The surface this nanobody covers is mostly helical, with exposed methionine, leucine, valine and phenylalanine side chains set among charged and polar ones. It belongs to a YlbF family regulator from Alicyclobacillus. All structures and binding changes described here come from computation, and none has been measured.

Target sequence: MNPHDKAHELIRAIRESDAFSRAKKAKQSIEQDESTKRMVQDFKRRQFQLQAKQMMGQSVTDEEMSQMQKLSDVIGLNMDARTYLQADMELQVLVMDVQKLLSDLLNEVSLLSLEEIYKEMGQSQ

Starting nanobody (VHH): QVQLVESGGALVQPGGSLRLSCAASGFTVSRYFMRWYRQAPGKEREWVAYIFNIFGFTSYEDSVKGRFTISRDDARNTVYLQMNSLKPEDTAVYYCAKHSSSGSSGSYDSWGQGTQVTVSS

Predicted complex (target, then binder):
Amino acid sequence: MNPHDKAHELIRAIRESDAFSRAKKAKQSIEQDESTKRMVQDFKRRQFQLQAKQMMGQSVTDEEMSQMQKLSDVIGLNMDARTYLQADMELQVLVMDVQKLLSDLLNEVSLLSLEEIYKEMGQSQ
Amino acid sequence: QVQLVESGGALVQPGGSLRLSCAASGFTVSRYFMRWYRQAPGKEREWVAYIFNIFGFTSYEDSVKGRFTISRDDARNTVYLQMNSLKPEDTAVYYCAKHSSSGSSGSYDSWGQGTQVTVSS
């Protein structure tokens, strides 16, 4: 059994999934409206900034949370943006589940776990 | 330190209702992607529902959609799973999970000890 062949089968399965199809369709719809596109891009940029901050061992502040909530409320008024963000999130959850399986597998043979690495990167203890 | 404690599991008859609680300490539930999983005897652990507060999104596995509702209480730092119209196939140990960040790659899960739900007549 060739792991590369199975990886290609996994990619094909993801590409054929309902989540991928909905995300792709929603992206095409959003690209037709520059204002909606910029709104979704701004939301995604802020989301990534918070994600990077958390990976470095920092918490989301109340101000950052409030800013994201306000943007989320505005996005909630736009059906195409809501549809895209929901579909994108479902796809991200699928990918995260696959990543977790791989991470768990690698930890079985690792001399330095991802948990230990994150501790060393995030803070001194 | 991060701790998650599930409670509320019980023996109920088919058609009954239960509300599970996941009390969290060491972090704020509203800032994280929170999920319920379940594991039936001899089966793999499967996701049930999640809540992503930043987006206001909840989502449910198809077999529980319309019957289960995930929610949270910020004052108590607790996530809930309201389970209605319970069926024998819902019998499992239910686990609450904290994911490392909102939709982040490289997420790291924390789990509670679980709470047993048994649906039988």

Residues are numbered sequentially along each chain, without an antibody numbering scheme. Every edit is to the binder, and each mutant is compared with the parent sequence, meaning the best design so far.

Q: Would Arg31→Gly/Ser59→Ala/Tyr108→Lys be preferred over the parent sequence for engaging the target?

A: No, the parent is predicted to bind better. Its Arg31, in CDR1, forms a salt bridge with target Asp62 and rests on Met65. Binder Ser59 grazes target Gln86 and Glu90, while binder Tyr108 lies against target Glu115. The mutant cannot be placed reliably, and no single edit can be blamed.

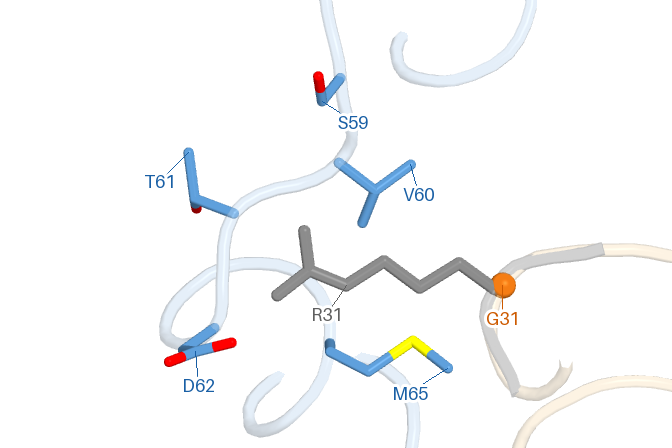
Arg31→Gly laid onto the parent's pose, with the old side chain gray, the new one orange, and target residues including Asp62 and Met65 blue. Throughout, dashed lines are the polar contacts of just the one model drawn; some don't hold up in repeat predictions, and the text doesn't count them.

Q: Does Arg31→Lys weaken binding?

A: No, it strengthens predicted binding. Lysine keeps the positive charge and the contact with target Met65, but trades the Asp62 salt bridge for a hydrogen bond to the backbone of target Val60. Its smaller charged tip may fit better where the target's loop meets a helix. Lys31 is carried forward.

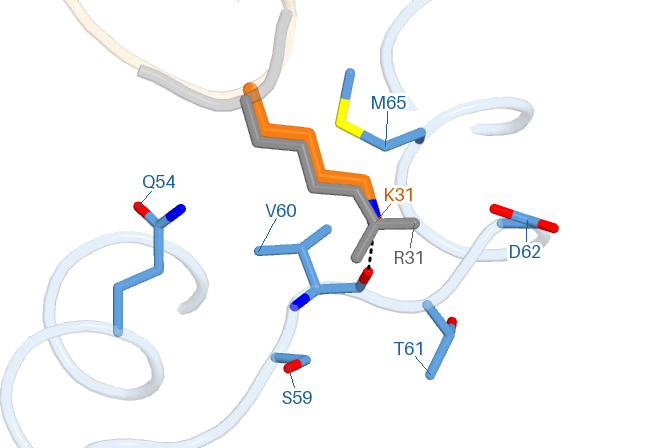
Arg31→Lys beside target Val60, Asp62 and Met65.

Q: What would you expect Asp109→Tyr to do to binding, if anything?

A: Probably strengthen it, according to the prediction. Asp109, in CDR3, has no lasting contact, whereas tyrosine lies against target Lys100, plausibly because a ring suits lysine's long hydrocarbon stem. Binder Ser101 also gains contacts with target Gln51 and Gln54. Tyr109 joins the parent sequence.

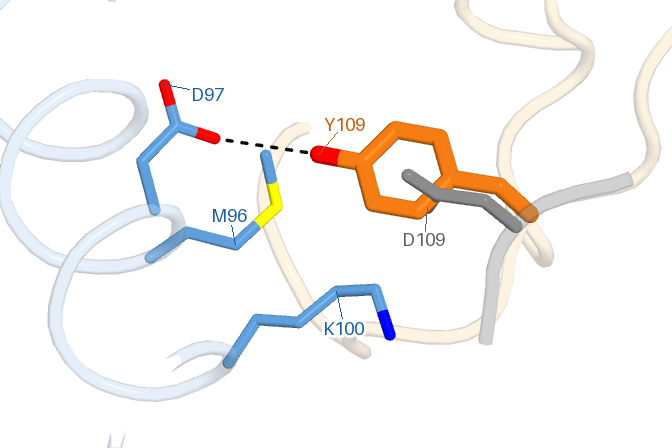
Asp109→Tyr with target Met96, Asp97 and Lys100.

Q: Is Phe57→Gln/Ser104→Ile/Tyr108→His a stronger or weaker binder than the parent sequence?

A: Far weaker in the model, with no dependable bound arrangement. The parent's Phe57, in CDR2, spreads across target Arg82, Leu85, Gln86 and Met89. Its Ser104 meets target Gln92, and its Tyr108 now only brushes target Glu115. Losing the Phe57 ring is a plausible cause, though this mutant does not isolate it.

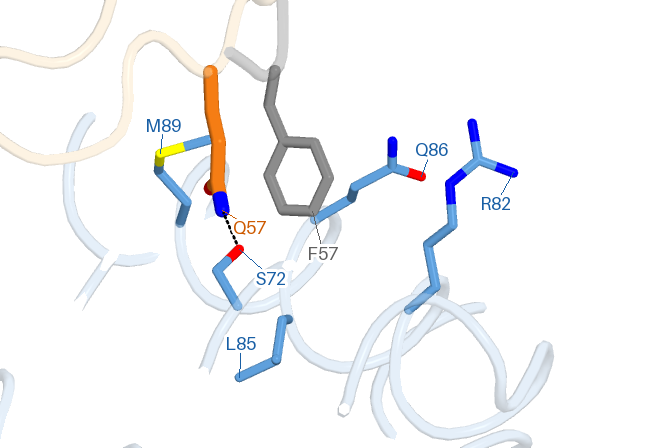
Phe57→Gln with target Arg82, Leu85, Gln86 and Met89.

Q: Which label fits Ser104→Phe: beneficial, detrimental or neutral?

A: Detrimental to predicted binding. The serine's contact with target Gln92 disappears, and the ring finds no steady partner. Binder Phe57, Ser101 and Ser102 also lose contacts with target Met89, Gln51 and Gln54, respectively, suggesting that extra bulk unsettles this version of CDR3. Serine stays.

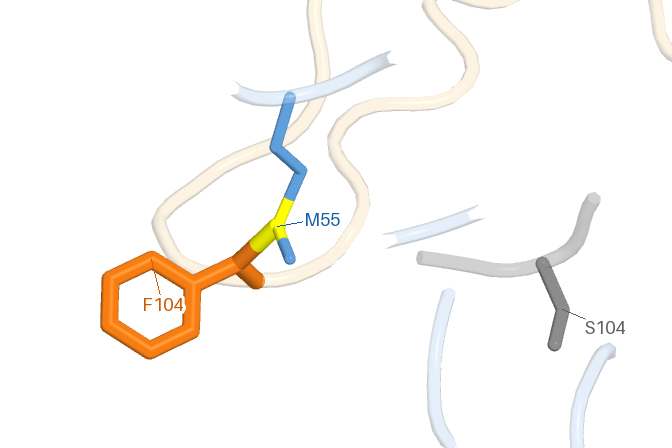
Ser104→Phe near target Met55, with the parent laid onto the new pose.

Q: Would Gly103→Asn/Ser107→Glu/Tyr108→Ala be preferred over the parent sequence?

A: No, the parent is expected to bind far better. Its Ser107 leans on target Lys100, while its Gly103 and Tyr108 skim target Gln51 and Glu115. Those modest contacts hardly explain so large a drop. CDR3 may change shape, but the mutant gives no trustworthy complex to inspect.

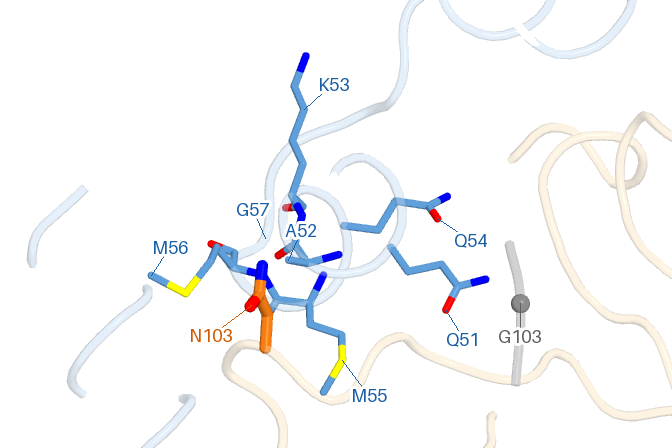
Gly103→Asn laid onto the parent's pose, near target Gln51, Gln54 and Met55.

Q: Does Phe55→Leu weaken binding?

A: No, computed binding looks about the same. This CDR2 phenylalanine touches target Phe43, Ser72, Ile75 and Leu85, and leucine retains only Phe43. Binder Ile54 gains target Met65 but loses a backbone hydrogen bond to target Gln69. A smaller hydrophobic side chain seems adequate here, though the parent keeps Phe55.

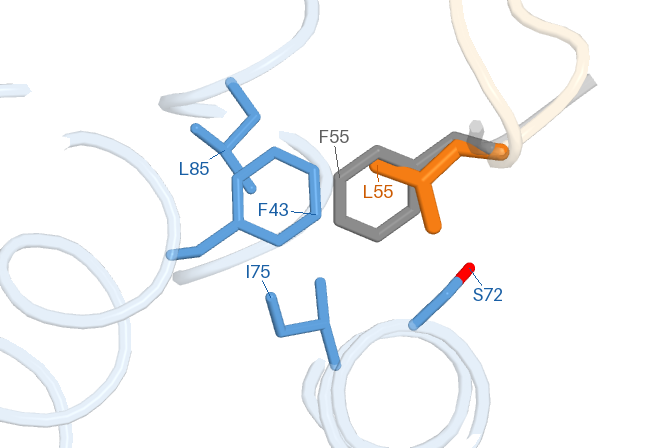
Phe55→Leu among target Phe43, Ser72, Ile75 and Leu85.

Q: What would you expect Phe57→Asn to do to binding?

A: Probably weaken it greatly, as the model has it. The ring covering target Arg82, Leu85, Gln86 and Met89 gives way to a short polar amide, and no convincing placement remains. This edit acts alone, so position 57 clearly matters, probably because it buries nonpolar surface on that helix.

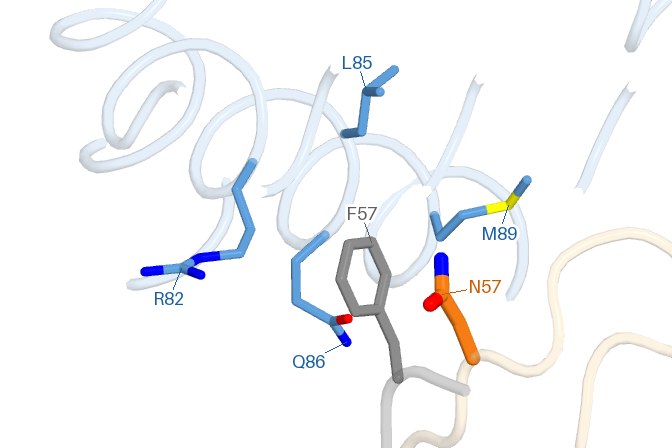
Phe57→Asn with target Arg82, Leu85, Gln86 and Met89.

Q: Is Val29→Phe a stronger or weaker binder than the parent sequence?

A: Stronger, by prediction. Neither side chain at this CDR1 position steadily touches the target, so the effect is presumably indirect, perhaps through loop positioning. Binder Phe55 gains target Met89, binder Tyr108 gains target Lys100, and binder Ser101 forms a hydrogen bond to target Gln54 while leaving Gln51. Backbone hydrogen bonds linking binder Lys31 and Ile54 to target Gln54 and Gln69 are lost. Phe29 is kept.

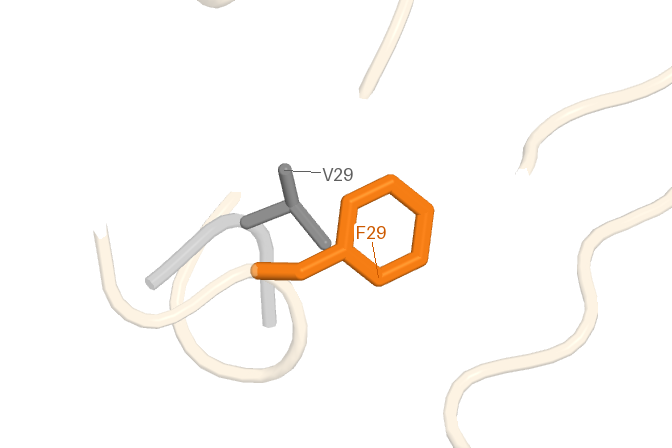
Val29→Phe, with no target residue close enough to draw.

Q: On this parent sequence, is Ser104→Phe beneficial, detrimental or neutral?

A: Neutral in the model. Ser104 now has no stable contact to lose, which may be why the edit costs less than before. The ring only grazes target Tyr118, and the edit is not adopted.

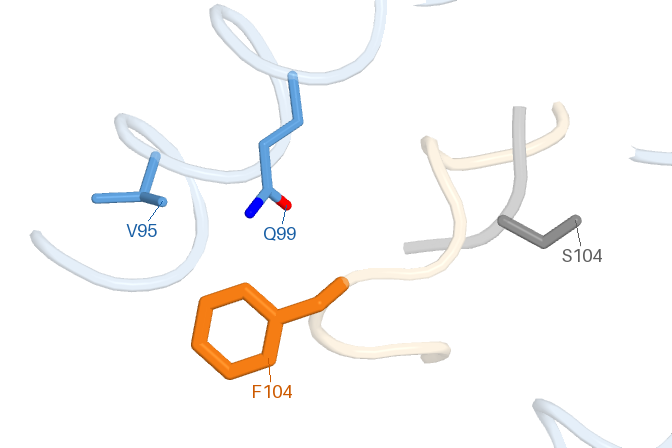
Ser104→Phe near target Val95 and Gln99, with the parent laid onto the new pose.

Q: Would Ile54→Pro/Phe57→Glu/Tyr108→Asp be preferred over the parent sequence?

A: No, the parent's predicted binding is far better. Its Ile54 sits on target Phe43 and Met65, its Phe57 on the target patch around Leu85 and Met89, and its Tyr108 on target Lys100. The mutant has no reliable fit. Exchanging rings for acids and constraining the backbone with proline could each contribute.

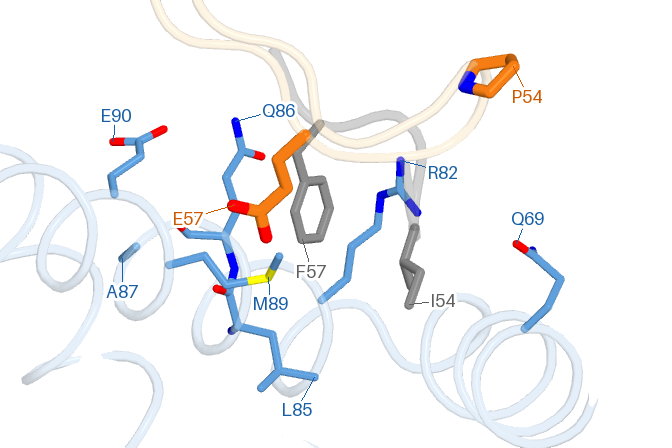
Phe57→Glu and Ile54→Pro laid onto the parent's pose, near target Gln69, Leu85, Met89 and Glu90.

Q: Does Ser102→Asn weaken binding?

A: No, modelled binding looks unaffected. A glancing contact with target Met55 becomes an equally faint one with target Gln54. Neither small polar side chain seems to contribute much at this CDR3 position, and Ser102 remains.

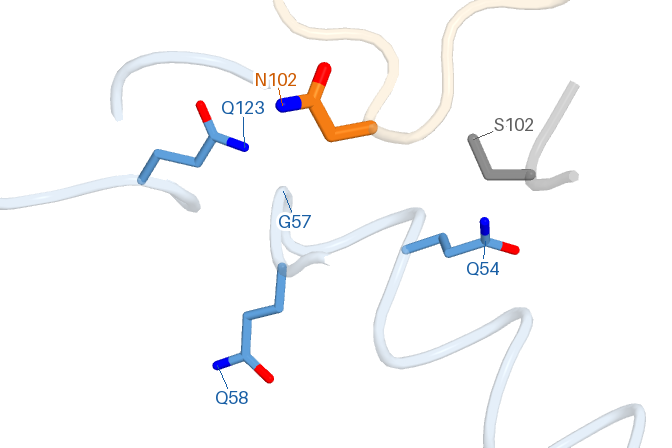
Ser102→Asn near target Gln54, Gly57 and Gln58, with the parent laid onto the new pose.

Q: What would you expect Gly106→Glu to do to binding, if anything?

A: Probably nothing, going by the prediction. This CDR3 glycine has no regular partner, and glutamate lands near target Glu115. Like charges should repel, but perhaps water screens them here. The parent is unchanged.

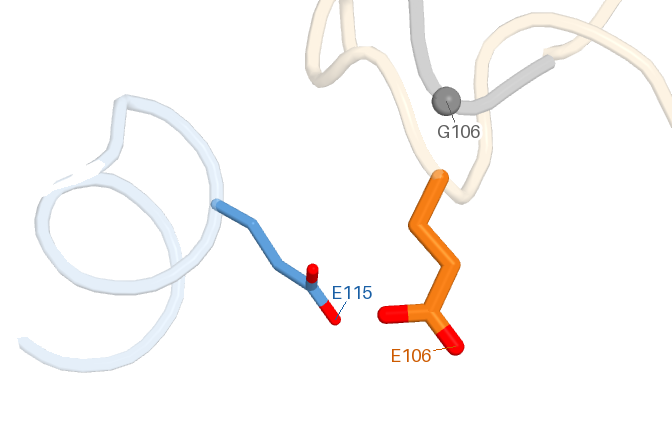
Gly106→Glu beside target Glu115.

Q: Is Ser101→Phe/Ser104→Phe/Gly106→Glu a stronger or weaker binder than the parent sequence?

A: Stronger, as computed. Phe101 rests against target Gln54, where serine offers a hydrogen bond. Phe104 replaces an unengaged serine and nestles among target Met55, Leu114 and Tyr118, good company for a hydrophobic ring. Glu106 makes a backbone hydrogen bond with target Glu115 despite their shared charge.

Nearby, binder Ser105 gains hydrogen bonds with target Lys100 and Glu115, and binder Tyr108 reaches target Met96. Phe104 and Glu106 are each neutral alone on this parent, so the gain could come from Phe101 or from the combination. All three are carried forward.

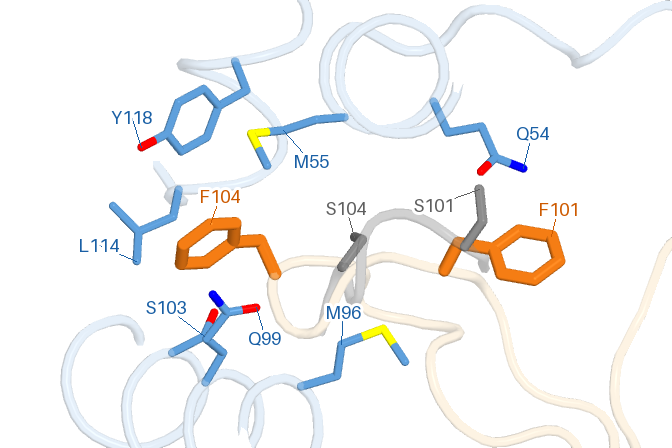
Ser104→Phe and Ser101→Phe with target Gln54, Met55, Leu114 and Tyr118.

Q: Which label fits Phe57→Gln: beneficial, detrimental or neutral?

A: Strongly detrimental to predicted binding. Glutamine stays against target Gln86 and hydrogen-bonds to its backbone and to Glu90, but gives up Arg82, Leu85 and Met89. Binder Ile54 also loses target Phe43 and Met89, and binder Phe33 loses target Met96. New hydrogen bonds apparently cannot repay the lost hydrophobic packing.

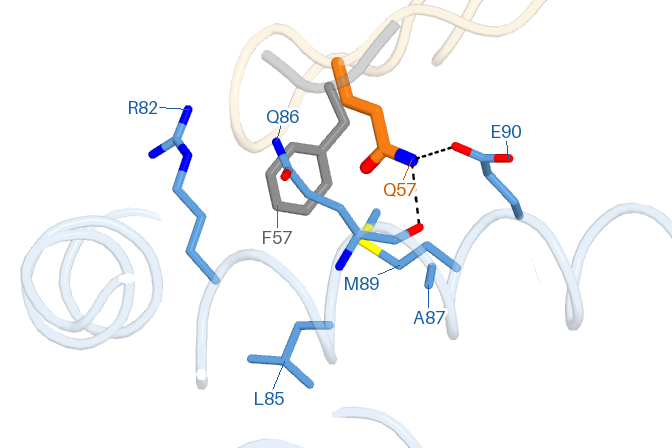
Phe57→Gln with target Leu85, Gln86, Met89 and Glu90.

Q: Would Ile54→Glu be preferred over the parent sequence?

A: No, the parent is modelled to bind far better. Its Ile54, in CDR2, tucks against target Phe43 and Met89, whereas the mutant cannot be positioned with confidence. A carboxylate would probably have to shed water there with no polar partner in return.

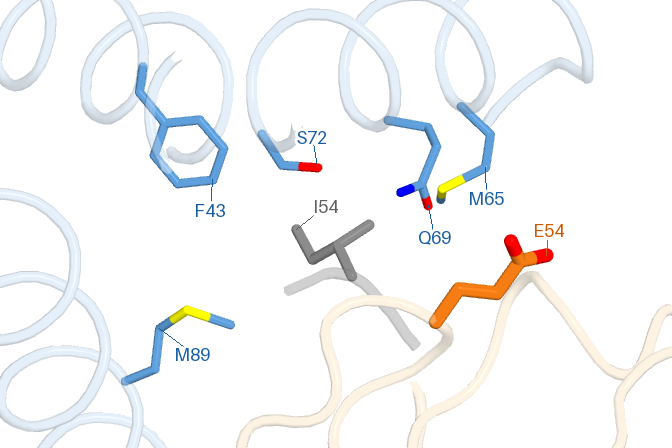
Ile54→Glu laid onto the parent's pose, near target Phe43, Met65 and Met89.

Q: Does Phe57→Tyr/Gly103→Glu/Phe104→Tyr weaken binding?

A: Yes, predicted binding falls sharply. Tyr57 adds a hydrogen bond to the backbone of target Arg82 but loses Leu85. Glu103 lies against target Gln99 and Lys100, without glycine's backbone-to-backbone hydrogen bond to Lys100. Tyr104 keeps its predecessor's partners and adds target Ser103. Meanwhile, binder Ile54 shifts from target Phe43 and Met89 to Met65 and Met68, and binder Phe33 loses target Met96. The hydrophobic centre seems disturbed, but the responsible edit cannot be singled out.

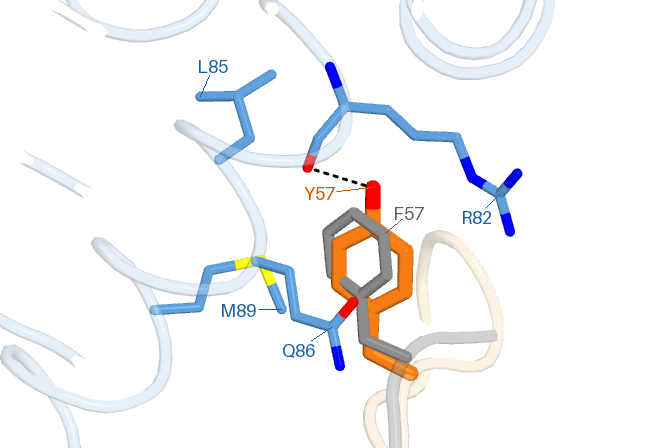
Phe57→Tyr with target Arg82, Leu85, Gln86 and Met89.

The best design overall carries Val29→Phe/Arg31→Lys/Ser101→Phe/Ser104→Phe/Gly106→Glu/Asp109→Tyr. It is predicted to bind far better than the starting nanobody, with a confidently modelled interface.

Final sequence: QVQLVESGGALVQPGGSLRLSCAASGFTFSKYFMRWYRQAPGKEREWVAYIFNIFGFTSYEDSVKGRFTISRDDARNTVYLQMNSLKPEDTAVYYCAKHSFSGFSESYYSWGQGTQVTVSS

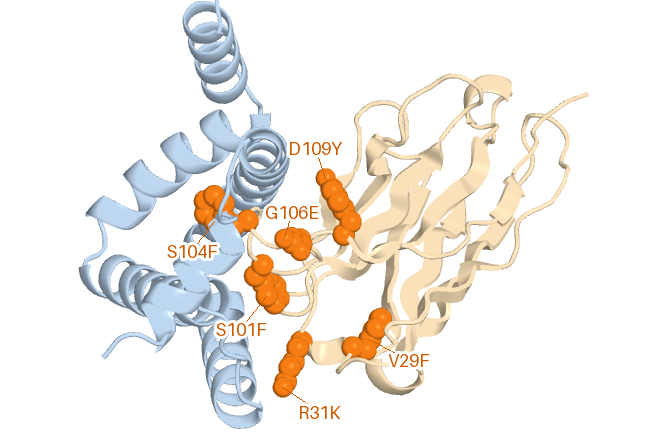
The final complex, with the target pale blue, the binder pale orange and side chains that differ from the start as orange spheres.

For this target, the predictions favor a hydrophobic CDR2, with binder Ile54, Phe55 and Phe57 covering target Phe43, Leu85 and Met89. Position 55 tolerates leucine, while position 57 does best with phenylalanine among the residues tried. Binder Phe33, Tyr50 and Phe52 extend the patch over target Val93, and binder Arg35 pairs with target Asp97, although no mutant tests these four.

Around that centre, they favor lysine at binder position 31, which in the final complex reaches both the target's Val60 backbone and Asp62, and phenylalanine at 29, apparently as indirect support. In CDR3, they favor Tyr108 and Tyr109 against target Lys100, with Gly103 bonding to its backbone. Binder Phe101, Phe104 and Glu106 are best treated as a set, reaching target Gln54, the Met55, Leu114 and Tyr118 cluster, and Glu115, respectively.

The predictions argue against polar amides at binder position 57 and an acid at 54. Replacing Tyr108 or Gly103 also looks risky, though that evidence comes only from combined edits. Above all, they disfavor giving up central hydrophobic packing in exchange for extra hydrogen bonds.